# Mutations in a minibinder against a Uma2 family endonuclease

A tyrosine, offering both an aromatic face and a hydroxyl group, projects from a helix in this site on the target, a Uma2 family endonuclease from Streptacidiphilus. All structures and binding changes described here were computed, and none was measured at the bench.

Target sequence: MRTQAEIYRHLREYRDALTQEPHFALPEISGGQILMMMSPSPRHDLNALRIQQQLLAQLEGGLVAATLGDVEDENLGVLRRPDVIVVPEAAFDTSDSALDPAEILLAVEIVSPNNPENDYQGKLRDYPAMGIPHYVIIDPRDGTAHHYWKPVAKGGRAVYEAHVPYVFGDVIKVDEWTIDTGALRRYAPEDGE

Starting binder, 63 residues: MINPLEGDILTITVNMELYDKEEIRKIAKRYAEIAKVVIPGLKLIRIRFIDGDEVEIIDEKLN

Predicted structure:
Amino acid sequence: MRTQAEIYRHLREYRDALTQEPHFALPEISGGQILMMMSPSPRHDLNALRIQQQLLAQLEGGLVAATLGDVEDENLGVLRRPDVIVVPEAAFDTSDSALDPAEILLAVEIVSPNNPENDYQGKLRDYPAMGIPHYVIIDPRDGTAHHYWKPVAKGGRAVYEAHVPYVFGDVIKVDEWTIDTGALRRYAPEDGE
Amino acid sequence: MINPLEGDILTITVNMELYDKEEIRKIAKRYAEIAKVVIPGLKLIRIRFIDGDEVEIIDEKLN
């Protein structure tokens, strides 16, 4: 019987052996599965860029907001690629193939039109288990957002104890940082149809 | 605790449009060939193709 770490190493080798498929983003790993998503639209990426720019303007003490980077927790068997992260810049000064989730202060995910369950189910399981203090979901489909924080152990699982919903036009408060959703763009009706 | 690989089965979830069944089968066969090389001893690869509420599952036996 294989251990969870042995299973993850096999999944990681498989993911790394995949040729980049047209129209697909780099695969993620969670729940003993390879997860392949279509490449984000330019509007998705515009929202990520605007969030990254807002956060970067507020960050101090060697923190950066980045729109790249794999985050890996081998013990949980998870590899995720958050759309925006807040992390110490020094965490990128490594030859390792992925970032340690202990370095991540905030993960922001922008829901794609095609698979909302990944952001509302899979990542709501994974990010608190990885100990990431703050998780924000931005949903351009309907102009909503959610802030989850305070990862805690509850009934043998990690969950976020705190949650505040928002609508576009609001300013999300994440600790001492803000994300102004008035600057974000909703998807056009044909994007999700 | 929970074993993500059920009895030597690899599961891949792929989000893509499902209108071209021939392309879906081609993708499934390509992924099975890669799995044979990368994960020796794997018996089955299960590819779950998802397009919103529509799901197509293709199993490829590897042994």

In the starting model, the binder's first strand paired with the target strand at Ile34 and Met36. Its first helix covered target Tyr14, Leu18 and Glu21, and its N-terminal loop reached target Arg2, Ile7 and Gly32. Each variant was made from the best design so far, called the working design, and its mutations were dropped unless noted as kept.

1. Versus the starting design, the L5F, N15Q, I34T, V38Q variant was predicted to be much the stronger binder. In the loop, Leu5 had met only target Ile7, whereas Phe5 also reached His10 and Leu11, and binder Pro4 settled against target Glu6, Ile7 and His10. On the helix, Thr34 and Gln38 both picked up target Ala17, the latter leaving Glu13. On the strand, Gln15 kept its backbone pairing but lost a hydrogen bond to target Asn115. The broad phenyl ring plausibly seated the loop, although its share could not be separated. All four mutations were kept.

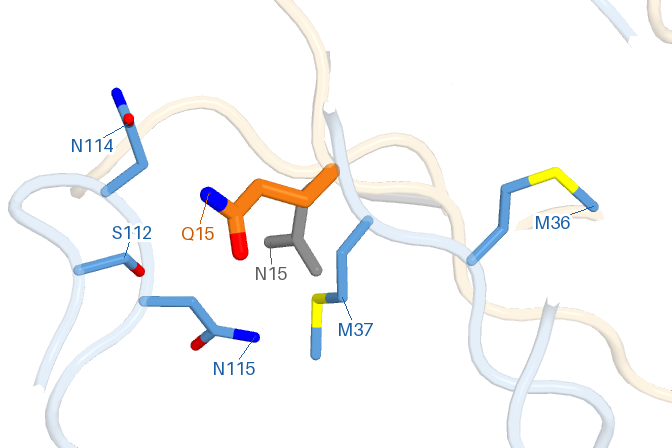
N15Q, with the old side chain gray, the new one orange, and target Met36, Met37, Ser112, Asn114 and Asn115 blue. Dashes in these pictures mark polar contacts in a single prediction; the text goes by what most predictions agree on, which may be fewer bonds.

2. Against the target, the N3F variant was predicted to perform far worse than the working design. Loop residue Asn3 had grazed target His10, but Phe3 found no lasting partner, and binder Pro4 lost target Glu6. The ring apparently disturbed the loop without being buried in return.

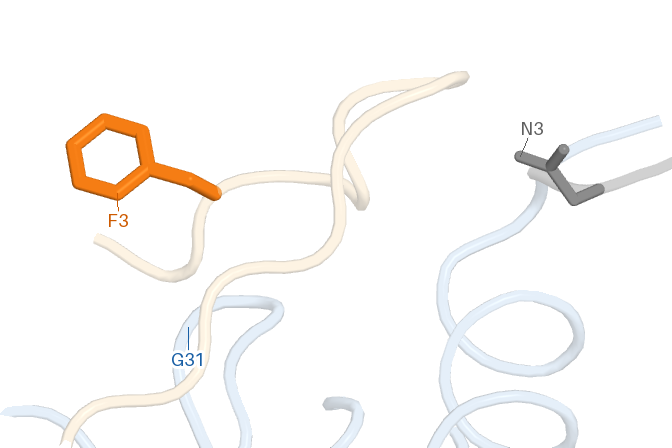
N3F near target Gly31, with the old binder laid onto the new pose.

3. The L10K, T13I, Q15L, Q38V variant was modelled as a worse binder than the working design. Strand residue Lys10 and helix residue Val38 both lost target Tyr14, while Ile13, lacking threonine's hydroxyl, gave up the hydrogen bond to target Gln33. The binder shifted, Leu15 now pairing with both Ile34 and Met36 of the target. New contacts, including a salt bridge from binder Asp8 to target Arg2, evidently did not compensate.

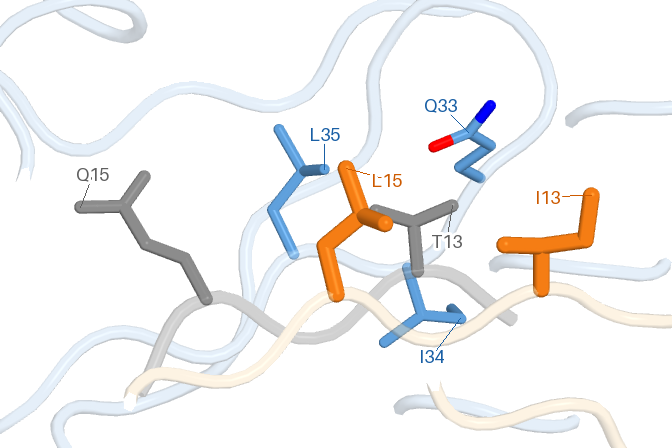
Q15L and T13I with target Gln33, Ile34 and Leu35, the old binder laid onto the new pose.

4. Versus the working design, the F5Y, L10I, A35H, I39E variant was expected to bind far more weakly. It could not be placed reliably on the target. Binder Leu10, Ala35 and Ile39 had all rested on target Tyr14, so added bulk and charge there may have spoiled a nonpolar enclosure.

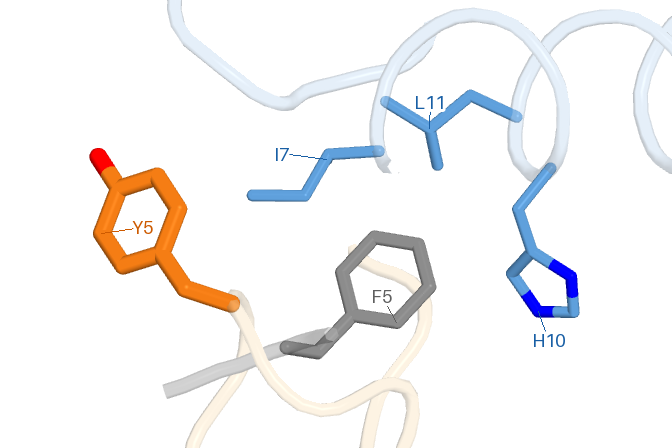
F5Y with target Ile7, His10 and Leu11.

5. The F5K variant performed far worse than the working design in the prediction. Lys5 only brushed target Arg2, abandoning the ring's seat on Ile7, His10 and Leu11, and binder Pro4 lost much of its packing too. This single mutation suggested that a flexible, charged chain could not replace the ring as the loop's anchor.

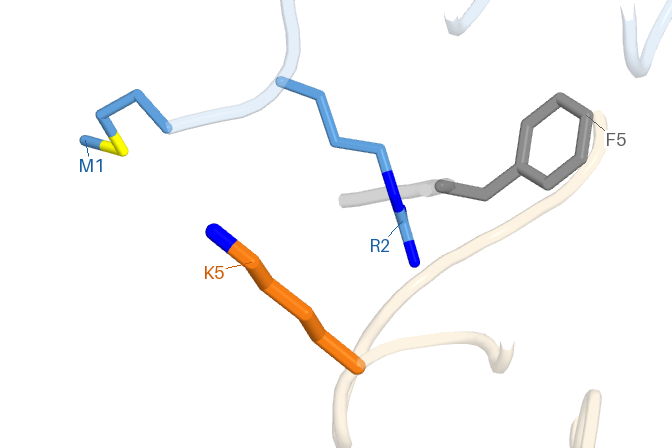
F5K with target Met1 and Arg2, the old binder laid onto the new pose.

6. The E6D, V14Y, M16A, E23D variant was computed to be a much worse binder than the working design. No dependable complex emerged. Strand residues Val14 and Met16 had both lain against target Phe24, and enlarging one while truncating the other may have ruined that fit, though the two acidic replacements could also have contributed.

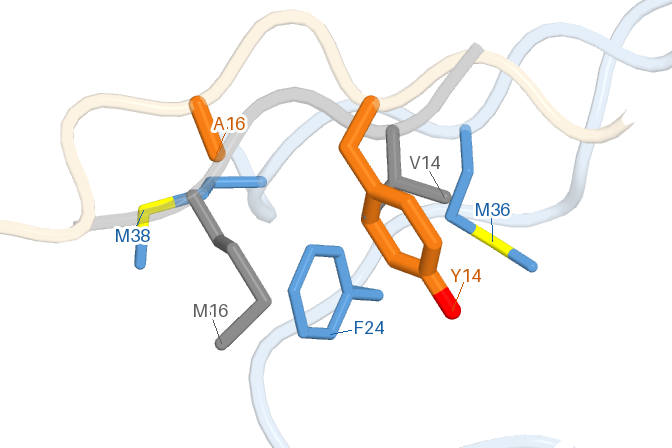
V14Y and M16A with target Phe24, Met36 and Met38.

7. Compared with the working design, the F5Q, L10H, I12L, Y31V variant was predicted to be far weaker. The polar Gln5 and His10 of the binder made no steady contacts, Leu12 lost target Ile34, and the short Val31 no longer reached target Leu18 or Glu21. The binder moved, probably because loop, strand and helix had all shed hydrophobic packing.

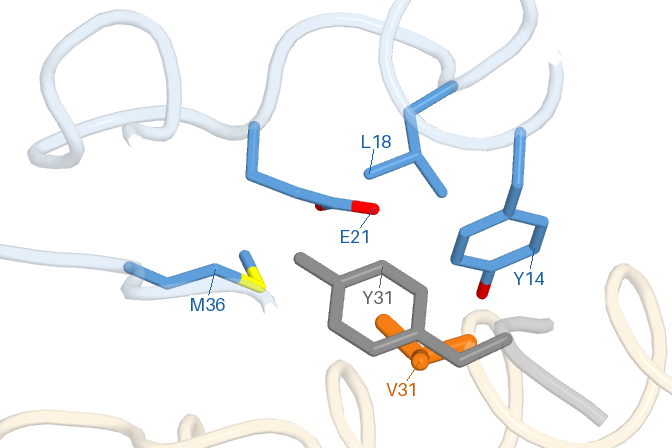
Y31V with target Tyr14, Leu18, Glu21 and Met36.

8. Against the target, the E6M, M16F, R30K, T34R variant was expected to fare much worse than the working design. Lys30 preserved the salt bridge to target Glu21, but the long Arg34 only skimmed target Tyr14 and Leu18, where threonine had packed. Phe16 left target Phe24 for a backbone hydrogen bond to Asn114. Although Met6 gained target Met1 and Arg2, the binder shifted and its Pro4 lost most of its partners.

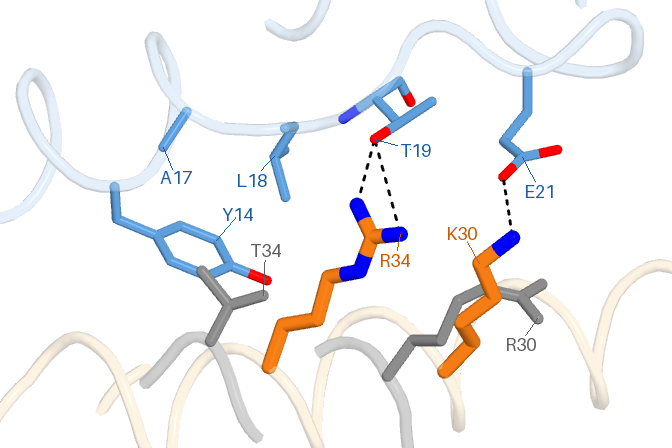
T34R and R30K with target Tyr14, Ala17, Leu18, Thr19 and Glu21.

9. The P4K variant was, by prediction, a far worse binder than the working design. Pro4 had nestled among target Arg2, Glu6, Ile7 and His10, whereas Lys4 lay against target Gly32 and Gln33. Proline's compact ring and restricted backbone probably helped hold the loop against the target helix.

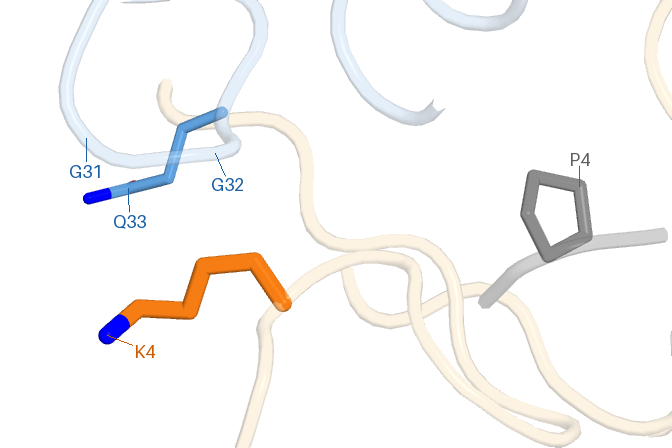
P4K with target Gly31, Gly32 and Gln33, the old binder laid onto the new pose.

10. Versus the working design, the L10A, E23Q, I27L, A35E variant was computed to be much the weaker binder. Its position on the target was uncertain. Binder Glu23 and Ile27 had merely been near target Glu21, while Leu10 and Ala35 had packed against target Tyr14. Removing nonpolar surface and adding a carboxylate beside that ring seemed the likelier cause.

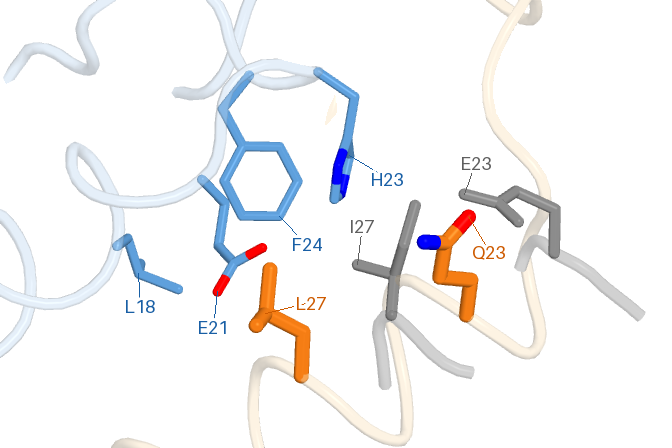
I27L and E23Q with target Leu18, Glu21, His23 and Phe24.

11. The I39T variant was predicted to perform worse than the working design. Ile39, in the loop after the binder helix, had leaned on target Tyr14, which the smaller, more polar threonine scarcely reached. Binder Pro4 also lost target Arg2, Glu6 and Ile7, hinting that the two patches supported each other.

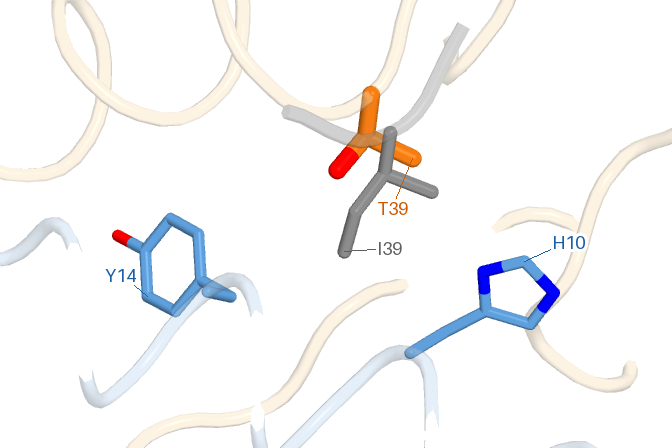
I39T with target His10 and Tyr14.

12. The Y31K variant was modelled as a better binder than the working design. On the helix, Lys31 retained the backbone hydrogen bond to target Tyr14 and the packing against Leu18, Glu21 and Met36, and added a salt bridge to Glu21. Its methylene chain apparently stood in for the ring while its amine met the acid. Elsewhere, binder Glu23 no longer sat near the like-charged target Glu21, binder Ile12 reached target Met36, and binder Gly52 formed a backbone hydrogen bond with target Asn114. Y31K was kept.

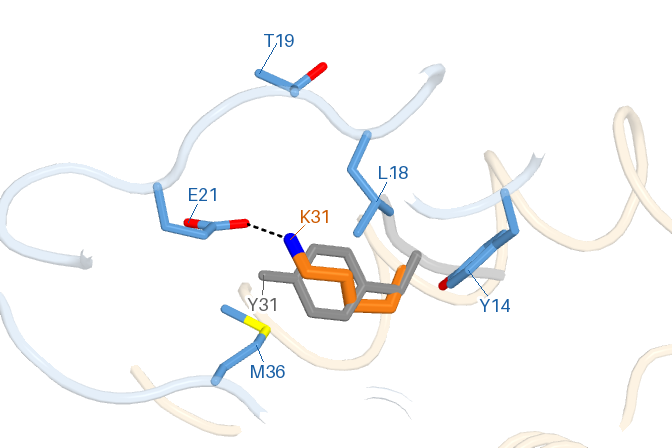
Y31K with target Tyr14, Leu18, Thr19, Glu21 and Met36.

13. Versus the new working design, the N3F variant was predicted to be the weaker binder. Asn3 had no steady partner here, and Phe3 only grazed target Gly32. Binder Pro4 again lost target Glu6, consistent with a bulky neighbour unsettling the loop.

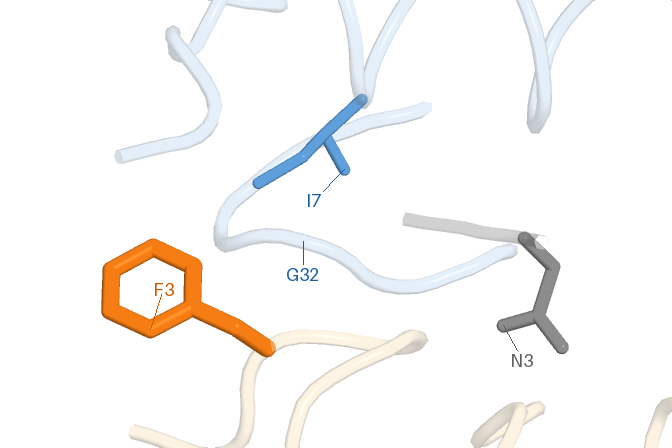
N3F with target Ile7 and Gly32, the old binder laid onto the new pose.

14. Against the target, the P4K, F5L, E22K, D51E variant was computed to do far worse than the working design. Lys4 and Leu5 both let go of the target helix, probably the main loss. Binder position 22 made no steady contact with either charge, and Glu51 gave up only a glancing touch on target Asn114.

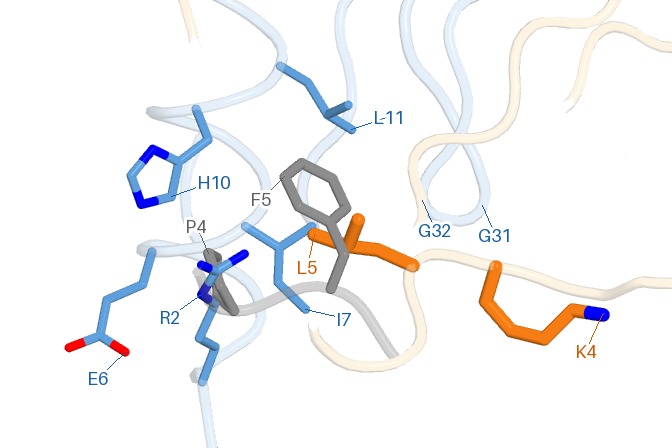
F5L and P4K with target Arg2, Glu6, Ile7, His10, Leu11, Gly31 and Gly32.

15. The P4M, K31E, T34R, Q38D variant was expected to be a much worse binder than the working design. With no trustworthy complex, only the old contacts offered clues. An acid replaced the lysine that had paired with target Glu21, inviting repulsion, while the loop lost its proline and two helix partners of target Tyr14 became charged.

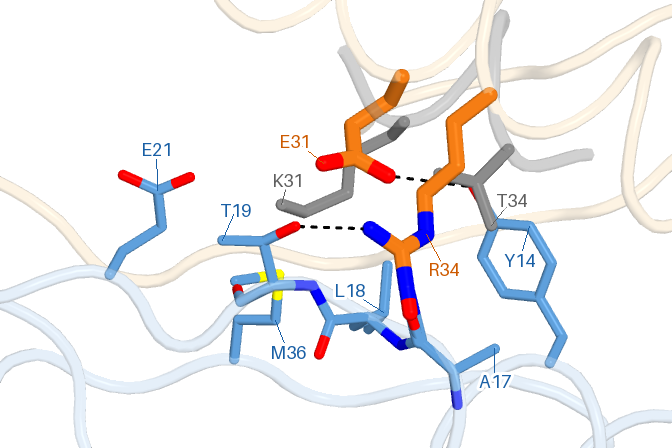
K31E and T34R with target Tyr14, Ala17, Leu18, Thr19, Glu21 and Met36.

16. Beside the working design, the L10K, I12V, Q15N, K31R variant was predicted to bind far more weakly. It too lacked a reliable placement. Strand residues Leu10 and Ile12 had both covered target Tyr14, so charging one and shortening the other may have mattered more than restoring Asn15 or exchanging one base for another.

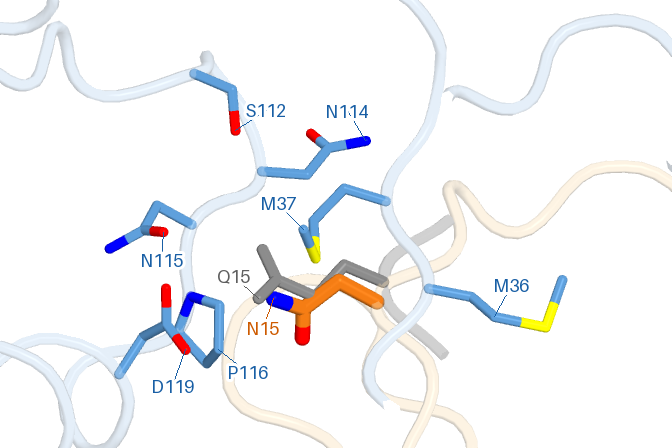
Q15N with target Met36, Met37, Ser112, Asn114, Asn115, Pro116 and Asp119, the variant laid onto the earlier design's pose.

17. The P4H, K31Y, Q38V, D51E variant performed far worse than the working design in the prediction. His4 held none of proline's contacts, Tyr31 packed as lysine had but without the salt bridge, and Val38 traded target Ala17 for Glu13. Glu51 made no steady contact, and the backbone hydrogen bonds from binder Thr11 and Gly52 to target Ile34 and Asn114 disappeared. The losses probably compounded.

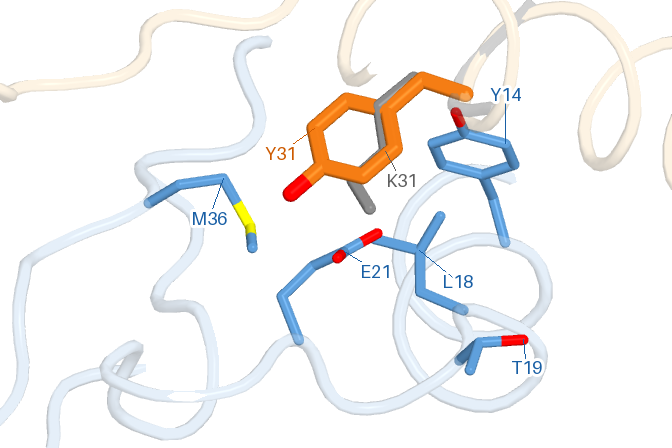
K31Y with target Tyr14, Leu18, Thr19, Glu21 and Met36.

The best design overall was variant 12, carrying L5F, N15Q, Y31K, I34T and V38Q. It was predicted to bind far better than the start, with a confidently modelled interface.

Final binder: MINPFEGDILTITVQMELYDKEEIRKIAKRKAETAKVQIPGLKLIRIRFIDGDEVEIIDEKLN

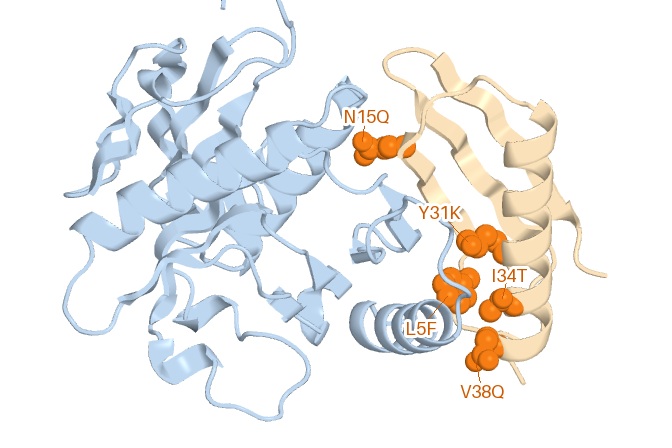
The final complex, with the target pale blue, the binder pale orange, and side chains that differ from the start as orange spheres.

The predictions favored a binder that paired its strand, through Thr11, Thr13 and Gln15, with the backbone of target Ile34 and Met36, while its hydrophobic Val14 and Met16 covered target Phe24. Around target Tyr14 they favored uncharged binder residues: aliphatic Leu10, Ile12 and Ile39, compact Thr34 and Ala35, and Gln38. Of these, only position 39 was tested alone.

Single mutations gave the clearest support to binder Pro4 and Phe5, a rigid residue and an aromatic ring against target Ile7 and His10, and to binder Lys31, which combined nonpolar packing with a positive charge and joined Arg30 at target Glu21. The predictions disfavored lysine at binder positions 4 and 5, a bulky ring at 3, a small polar residue at 39 and, less certainly, new charges among the side chains packed against target Tyr14.